# Reading a Thioredoxin Surface, One Swap at a Time

A tryptophan sits in the middle of this site, broad, flat and greasy, in a loop beside the paired cysteines that thioredoxins use to reduce disulfide bonds. The target is thioredoxin from Aeropyrum, and the binder is a nanobody, a single antibody domain that makes contact mostly through three loops, CDR1 to CDR3. All the structures and binding outcomes below are computed by a structure prediction model; none has been measured at the bench.

Target, thioredoxin: MWCSDRMGETVSGSLYQVARTLKDELLKIGDIISRRSSQILVDIDNENLPKVLSQHRVAVILFTAEWCGRCILMQDILTRIASRLFRDDIVFGRVDVDRAFSLAERYGVQHIPTTLIIVEGRVVDALVGSVSEEKLLERINRELTDIEKGGKRIAEKSK

Starting nanobody: QVQLVESGGGLVQAGDSLRLSCAASGRTFSKYAMGWFRQALGKEREFVAVIGPTGAYTYYTDSVKGRFTISRDNAKNTVYLQMNSLKPEDTAVYYCARNDPSRGSSYDSQGAYAYWGQGTQVTVSS

A model of the two together, with the target as the first chain:
């Protein structure tokens, strides 16, 4: 028998309030991630792209949008990598496709998120969709290694 | 909360055009990406198109590229789907949906959308 009508209604009302509070907290986490990304990633647009590419040998650029849930996850991944990879010759940036859609068109970026690795102004790798931190870091390190080997190879080319 | 109401469906012949509209309630429409999905009888609901909050970014499933155009009017809280060169294969119930970025899903997945309209039927006869 339901002797807990008051308890049942109280529990139901409490669960509803907890669900609303959890949703609000999840939205706050998304805002925190966005603010941290804006402190570390360079916001790239048509006006500053030439300068960014001229000042850095390697550019890792995420095409993203604020409403794109997968993009938010990739922004966090890229921000973590940027925070740990201390090199003067690399820039980590993002392009907001809602504000700079012409850059997405210029680079043939249709689906977001998409991460481009650009070396000396030339796109050398493109990762379409979300990828793991480990995979993105591996791809970045591979291009850095290729740059180093290309400049200093000696006897190995004679094979 | 948020209500989405589709309109503009109907019966047309192959080669015809239709424009679907989706009216959204609320004052925050311009902050959200909007999508169109469709569901043919006996099939899973599938992605058709998405438009970003500003209207600049759009993306389409391959089968409708070049024939369908998504657009929005933020002053009227409305998103549109212009469907040209309709084919019998386009026959479906068309749904408008509002993106929810907190879900972490890709925008071409149903899981990225928290709010859905009731749908409008589009039937394309040969």
């Amino acid at each position: 028998m339901w002797c807990s009508d008051r308890m049942g209604e109280t529990v139901s009302g409490s669960l509803y309030q907890v669900a609303r509070t959890l949703k609000d907290e999840l939205l706050k986490i998304g805002d925190i991630i966005s603010r941290r990304s804006s402190q570390i990633l360079v916001d790239i647009d048509n006006e500053n792209l030439p300068k960014v590419l001229s000042q850095h040998r390697v550019a890792v650029i995420l095409f993203t949008a604020e409403w794109c849930g997968r993009c938010i996850l990739m922004q966090d991944i890229l921000t973590r990598i940027a925070s740990r990879l201390f090199r003067d010759d690399i820039v980590f940036g993002r392009v907001d496709v809602d504000r700079a859609f012409s850059l997405a068109e210029r680079y043939g970026v249709q689906h977001i998120p998409t991460t481009l690795i650009i070396v000396e102004g030339r796109v050398v790798d493109a990762l379409v969709g979300s990828v793991s931190e480990e995979k993105l870091l591996e791809r970045i390190n591979r291009e850095l290694t290729d740059i180093e080997k290309g400049g200093k190879r000696i006897a190995e080319k004679s094979k | 909360q948020v209500q989405l109401v589709e309109s503009g469906g109907g019966l047309v012949q192959a080669g015809d055009s239709l424009r679907l509209s989706c009216a959204a309630s609320g004052r925050t429409f311009s902050k959200y990406a909007m999508g169109w999905f469709r569901q043919a009888l006996g099939k899973e609901r599938e992605f058709v198109a998405v438009i970003g909050p500003t209207g600049a970014y759009t993306y389409y499933t391959d089968s409708v590229k070049g024939r369908f155009t998504i657009s929005r009017d933020n002053a009227k809280n409305t998103v549109y789907l212009q469907m040209n060169s309709l084919k019998p294969e386009d026959t479906a119930v068309y749904y408008c949906a509002r993106n929810d970025p907190s879900r972490g899903s890709s925008y071409d997945s149903q899981g990225a959308y928290a709010y859905w309209g009731q749908g409008t039927q589009v039937t394309v006869s040969s």

Residues are numbered sequentially along each chain, not by an antibody scheme.

The tryptophan is the target's Trp67. In the starting model, the binder gathers around it with Ala33 from CDR1, Val50, Pro53 and Tyr57 from CDR2, and Pro101 and Tyr107 from CDR3. To one side lies the target's loop of Gln110, His111 and Ile112, met by Tyr57, Tyr59 and Tyr107. To the other, a helix begins with Gly69 and the positively charged Arg70, then offers the greasy Ile72 and Leu73. Each variant below changes one binder residue and is compared with the running best, the strongest predicted design up to that point.

## Variant 1: Tyr59 to Phe

Tyr59 sits in CDR2, where its ring packs against the target's Gln110 and His111. The swap to Phe removes only the hydroxyl group.

With the starting design as the baseline, Tyr59 to Phe is predicted to keep affinity for the target about level. The running best stays as it was.

Phe59 packs on the same two residues. Since the aromatic ring survives, the likely reading is that the ring matters here more than the hydroxyl.

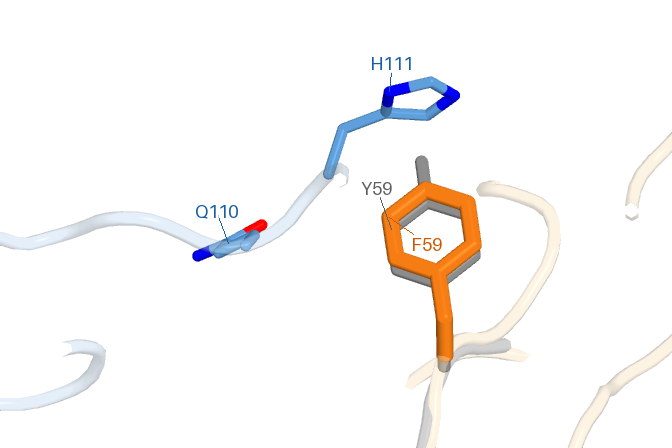
Tyr59 to Phe beside the target's Gln110 and His111, with the old side chain in gray, the new one in orange and the target's residues in blue. The close-ups each come from a single predicted structure, whose polar contacts are dashed; the description keeps to bonds found in a majority of the models.

## Variant 2: Asp108 to Ala

Asp108 lies near the end of CDR3 and makes only glancing contact with the target's His111. Ala removes its negative charge and most of its side chain.

Annotation for Asp108 to Ala: probably a much worse binder. Asp108 stays in the running best.

The model no longer finds a dependable placement for the nanobody. So slight a contact with His111 does not explain so large a predicted drop; the acid may instead help CDR3 hold its shape, though the contacts cannot show that.

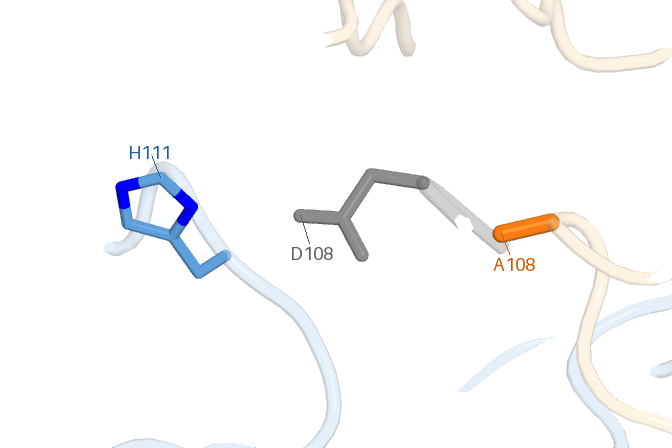
Asp108 to Ala, close to the target's His111.

## Variant 3: Ser106 to Met

Ser106, also in CDR3, lightly brushes the target's Arg70 and His111. Met is much longer and greasier.

The Ser106 to Met variant's engagement with the target likely fades, and the running best keeps its serine.

Met106 does find contacts of its own, packing on Arg70 and Pro113. Meanwhile the neighboring Tyr107 lets go of His111. Perhaps the bulkier side chain disturbs its neighbor, at a cost its own packing does not repay.

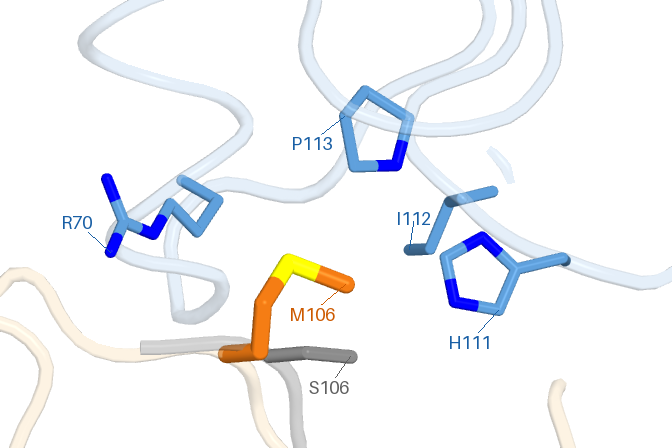
Ser106 to Met, with the target's Arg70, His111, Ile112 and Pro113.

## Variant 4: Tyr107 to Ser

Tyr107 is a busy CDR3 residue. It packs on the target's Trp67, His111 and Ile112, and its side chain hydrogen-bonds to the backbone of Ile112. Ser is small and polar.

Against the running best, Tyr107 to Ser is predicted to lower affinity for the target by a wide margin. Tyr107 remains.

No reliable arrangement of the two proteins comes out of the model. Serine has too little greasy surface to replace the tyrosine's packing against Trp67 and Ile112, which is a likely reason for the collapse.

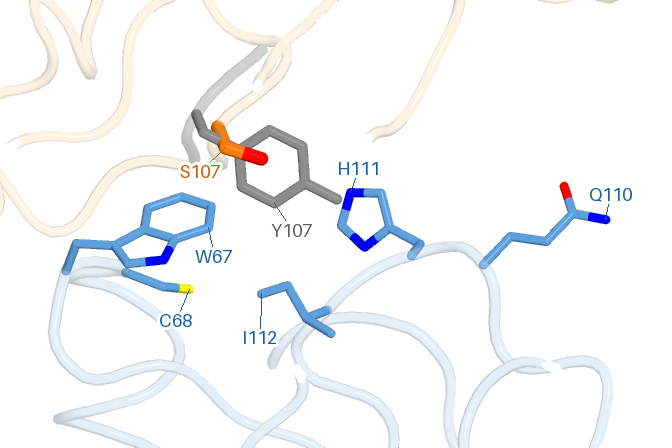
Tyr107 to Ser among the target's Trp67, Cys68, Gln110, His111 and Ile112.

## Variant 5: Ser105 to Glu

Ser105 sits in CDR3 near the target's Arg70, which it hardly meets. The swap to Glu brings in a longer side chain with a negative charge.

Annotation for Ser105 to Glu: probably a better binder. Glu105 is carried forward into a new running best.

Glu105 forms a salt bridge with Arg70, and Tyr57 of the binder adds a side-chain hydrogen bond to the backbone of Ile112. The attraction between opposite charges plausibly contributes, although the extra bond from Tyr57 arrives with it.

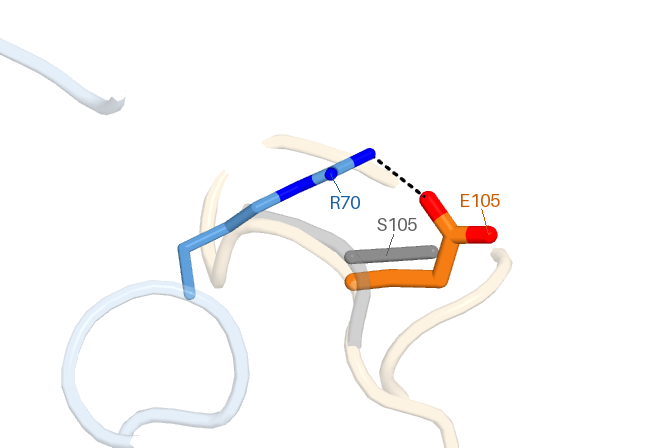
Ser105 to Glu, facing the target's Arg70.

## Variant 6: Tyr59 to His

The design now carries Glu105, and Tyr59 still packs on the target's Gln110 and His111. His keeps a ring, but a smaller and more polar one.

The Tyr59 to His variant's engagement with the target likely fades. Tyr59 is retained.

His59 packs on both residues and even gains a hydrogen bond to the backbone of Gln110. Elsewhere, Tyr57 loses its bond to the backbone of Ile112. The smaller, more polar ring may simply be a poorer packing surface than tyrosine's.

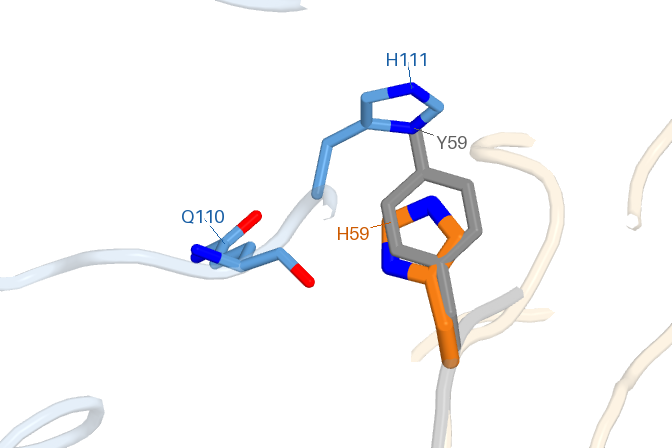
Tyr59 to His beside the target's Gln110 and His111.

## Variant 7: Tyr57 to Phe

Tyr57, in CDR2, reaches the heart of the site. It packs on the target's Trp67, Val97, Phe101 and Ile112, and its side chain hydrogen-bonds to the backbones of Gln110 and Ile112. Phe keeps the ring but cannot make those bonds.

Measured against the running best, Tyr57 to Phe is predicted to leave affinity for the target about where it was. Tyr57 stays in the design.

Phe57 still packs on Trp67, Val97 and Ile112, but not on Phe101. The binder's Lys65 loses its bond to Gln110, while Tyr107 gains one to His111. The surviving ring and that new bond may together offset the losses.

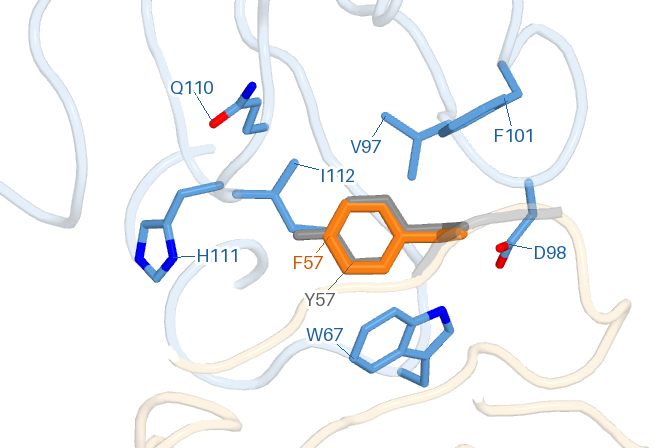
Tyr57 to Phe, with the target's Trp67, Val97, Asp98, Phe101, Gln110, His111 and Ile112.

## Variant 8: Tyr59 to Leu

Back at position 59, Tyr59 packs on the target's Gln110 and His111 as before. Leu is greasy but has no ring.

Annotation for Tyr59 to Leu: probably a much worse binder. The running best does not change.

The prediction gives no trustworthy docked structure. Leucine lacks the flat aromatic face that tyrosine, phenylalanine and histidine all share, which may be why greasiness alone does not suffice.

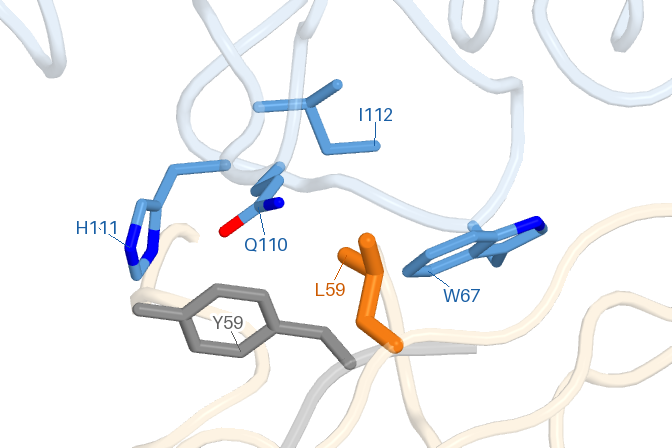
Tyr59 to Leu, near the target's Trp67, Gln110, His111 and Ile112.

## Variant 9: Arg103 to Tyr

Arg103 stands in the middle of CDR3 with no lasting contact to the target. Tyr trades its positive charge for an aromatic ring.

The Arg103 to Tyr variant's engagement with the target likely intensifies. Tyr103 joins Glu105 in the new running best.

Tyr103 packs on the target's Ile33, Ile72 and Leu73, and the binder's Thr54 gains a hydrogen bond to the backbone of Asp98. The salt bridge between Glu105 and Arg70 disappears from the model. An aromatic ring suits a greasy patch, so the new packing is a reasonable explanation for the gain.

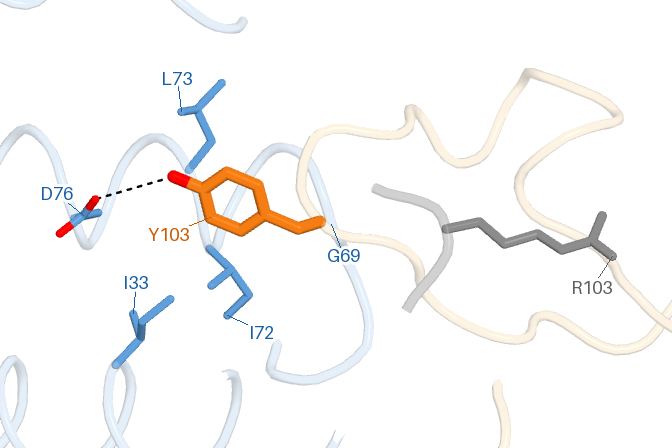
Arg103 to Tyr, with the old binder laid onto the new pose, and the target's Ile33, Gly69, Ile72, Leu73 and Asp76.

## Variant 10: Tyr59 to His, with Tyr103 in place

The histidine swap returns on the updated design, where Tyr59 still packs on the target's Gln110 and His111.

With the running best as the baseline, Tyr59 to His is predicted to lower affinity for the target, this time by a large margin. Tyr59 holds its place.

His59 makes the same contacts as in its earlier appearance, including the bond to the backbone of Gln110. A weaker packing surface would fit both results, but the contacts do not explain why the predicted loss is larger here.

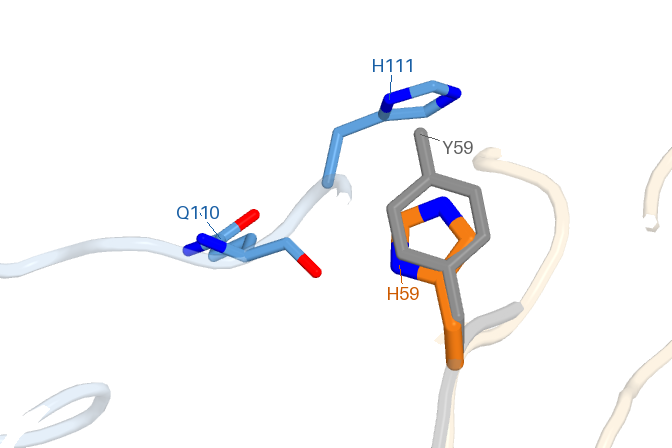
Tyr59 to His on the updated design, beside the target's Gln110 and His111.

## Variant 11: Tyr57 to Val

Tyr57 packs on the target's Trp67, Val97, Phe101 and Ile112 and now bonds to the backbone of Gln110 alone. Val is greasy, but far smaller and without a ring.

Annotation for Tyr57 to Val: probably a much worse binder. Tyr57 stays.

The modelled complex loses any well-defined form. Valine probably cannot span the surface that the larger ring covers, and it has no side-chain group to bond with Gln110.

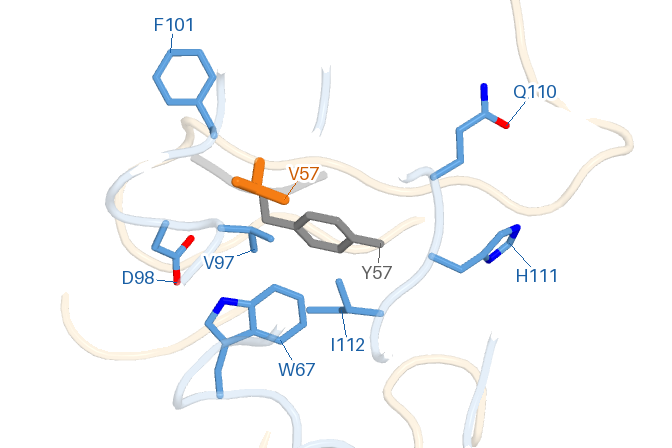
Tyr57 to Val, with the target's Trp67, Val97, Asp98, Phe101, Gln110, His111 and Ile112.

## Variant 12: Ser102 to Leu

Ser102, in CDR3, just grazes the target's Gly69. Leu offers a larger, greasy side chain.

The Ser102 to Leu variant's engagement with the target likely remains steady, and the running best keeps Ser102.

Leu102 packs on Lys23 and Leu27 of the target. Its neighbors gain as well: Pro101 packs on Leu27, and Tyr103 on Ile29. Nothing in the contacts says why these additions bring no predicted benefit.

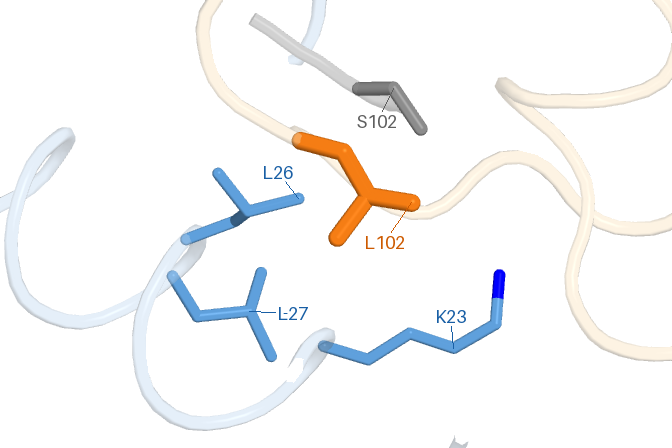
Ser102 to Leu, with the target's Lys23, Leu26 and Leu27.

## Variant 13: Tyr59 to Leu, with Tyr103 in place

Leucine comes back at position 59, again replacing a tyrosine that packs on the target's Gln110 and His111.

Relative to the running best, Tyr59 to Leu is predicted to lower affinity for the target severely. The design is unchanged.

Once more the model cannot settle on a way for the partners to fit. The result matches the leucine variant made before Tyr103 was present, and the missing aromatic ring remains the likeliest reason.

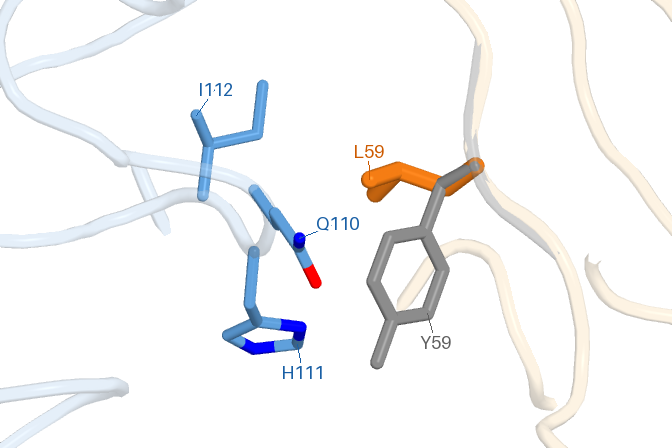
Tyr59 to Leu, with the variant laid onto the earlier design's pose, near the target's Gln110, His111 and Ile112.

## Variant 14: Asn99 to Ser

Asn99 sits early in CDR3 and only skims the target's Trp67. Ser is also polar, but shorter.

Annotation for Asn99 to Ser: probably a worse binder. Asn99 remains in the running best.

Ser99 skims Trp67 just as lightly, and Ser102 of the binder picks up packing on Leu27. These contacts give no account of the predicted decline.

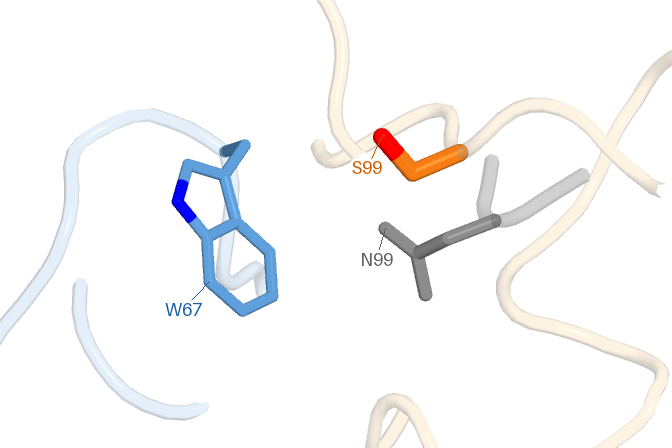
Asn99 to Ser, near the target's Trp67.

## Variant 15: Ala56 to Ile

Ala56, in CDR2, packs on the target's Phe101. Ile extends the greasy surface at that spot.

The Ala56 to Ile variant's engagement with the target likely holds steady. Ala56 is kept.

Ile56 packs on Asp98 as well as Phe101, and the salt bridge between Glu105 and Arg70 reappears. In exchange, Val50 loses its packing on Trp67, and Thr54 its bond to the backbone of Asp98. Gains and losses may roughly cancel.

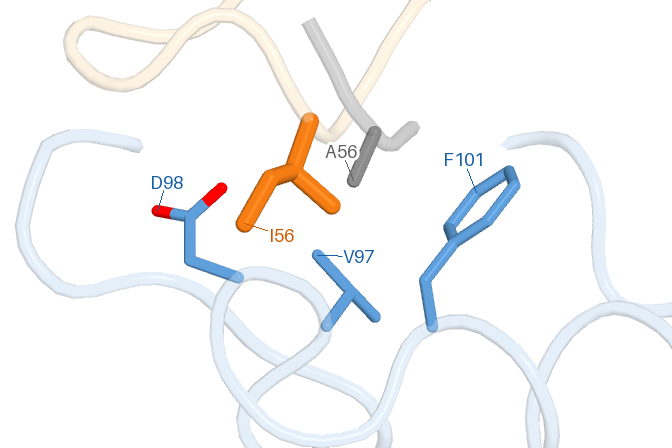
Ala56 to Ile, with the target's Val97, Asp98 and Phe101.

## Variant 16: Tyr107 to Ile

In the running best, Tyr107 packs on the target's Trp67 and Ile112, and its side chain bonds to the backbone of Ile112. Ile gives up that bond and the ring for a compact, wholly greasy side chain.

Compared with the running best, Tyr107 to Ile is predicted to raise affinity for the target. Ile107 is carried forward, alongside Glu105 and Tyr103.

Ile107 packs on Trp67, Cys68, His111 and Ile112, and the binder's Asn99 now packs on Trp67 too. A greasy side chain suits this largely greasy pocket, and the wider packing may outweigh the lost bond.

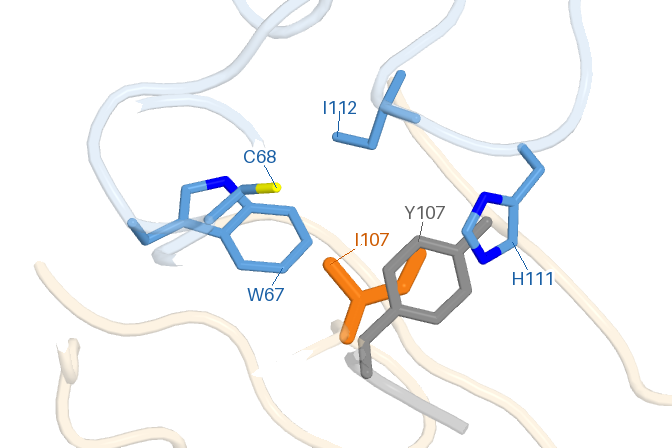
Tyr107 to Ile among the target's Trp67, Cys68, His111 and Ile112.

## Variant 17: Tyr57 to Phe, with Ile107 in place

Tyr57 packs on the target's Trp67, Val97, Phe101 and Ile112 and bonds to the backbone of Gln110. Phe again removes only the hydroxyl.

Annotation for Tyr57 to Phe on this design: probably a much worse binder. Tyr57 remains.

This time the model yields no convincing complex. In the earlier phenylalanine variant, Tyr107 gained a bond to His111; Ile107 has no side-chain group able to do that, so the lost hydroxyl may be harder to make up for here.

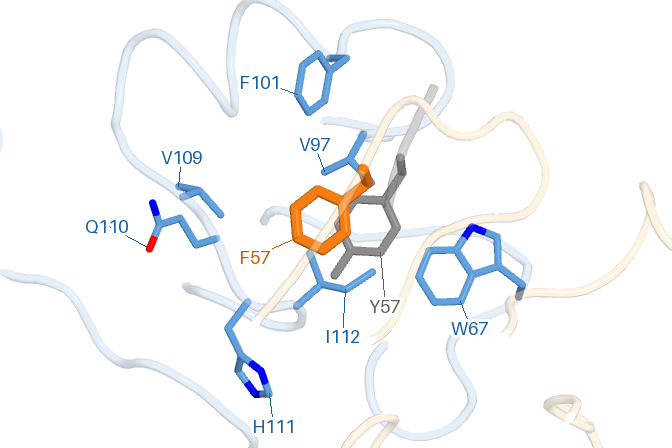
Tyr57 to Phe on the updated design, with the target's Trp67, Val97, Phe101, Val109, Gln110, His111 and Ile112.

## Variant 18: Glu105 to Gln

In the running best, Glu105 meets the target's Arg70 through a backbone-to-backbone hydrogen bond, with no salt bridge. Gln is similar in size but carries no charge.

The Glu105 to Gln variant's engagement with the target likely remains steady, so Glu105 stays.

The backbone bond to Arg70 persists. With no salt bridge to lose in this design, removing the charge plausibly costs little.

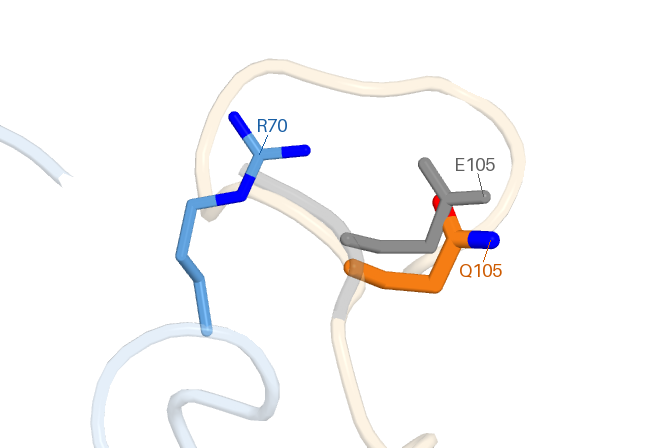
Glu105 to Gln, facing the target's Arg70.

## The final design

The overall best carries three swaps from the start: Arg103 to Tyr, Ser105 to Glu and Tyr107 to Ile. It is predicted to bind far better than the starting nanobody, with a confidently modelled interface. That interface also includes a salt bridge between the binder's Asp100 and the target's Lys23.

Final nanobody: QVQLVESGGGLVQAGDSLRLSCAASGRTFSKYAMGWFRQALGKEREFVAVIGPTGAYTYYTDSVKGRFTISRDNAKNTVYLQMNSLKPEDTAVYYCARNDPSYGESIDSQGAYAYWGQGTQVTVSS

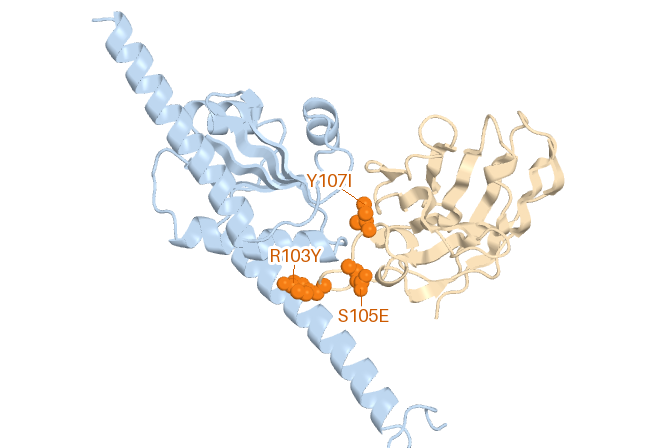
The whole final complex, with the target in pale blue, the binder in pale orange and the side chains that differ from the start as orange spheres.

## What this target wants from a binder

The predictions favor a binder that closes greasy and aromatic side chains around Trp67 and the neighboring loop. At position 57, tyrosine is the safest choice: valine fails, and phenylalanine holds level in one design but fails in a later one. Position 59 wants an aromatic ring. Phenylalanine matches tyrosine, though only in the starting design, while histidine does worse and leucine fails, each in two designs.

Position 107 favors a substantial greasy side chain, with isoleucine ahead of tyrosine and small, polar serine far behind. At position 103, an aromatic ring that can reach Ile33, Ile72 and Leu73 is favored over an arginine that touches nothing.

Facing Arg70, glutamate at position 105 improves on serine, but glutamine later does equally well, so the value of the charge seems to depend on the rest of the design. Positions 56 and 102 accept larger greasy side chains without predicted gain, a reminder that more contacts need not mean stronger binding.

The swaps to avoid include some at residues that scarcely touch the target. Asp108 to Ala is heavily penalized, and Asn99 to Ser and Ser106 to Met are also unfavorable, for reasons the contacts explain only partly or not at all. Trp67's other partners, Ala33, Val50, Pro53 and Pro101, are never varied here, so their contacts suggest a role without testing it.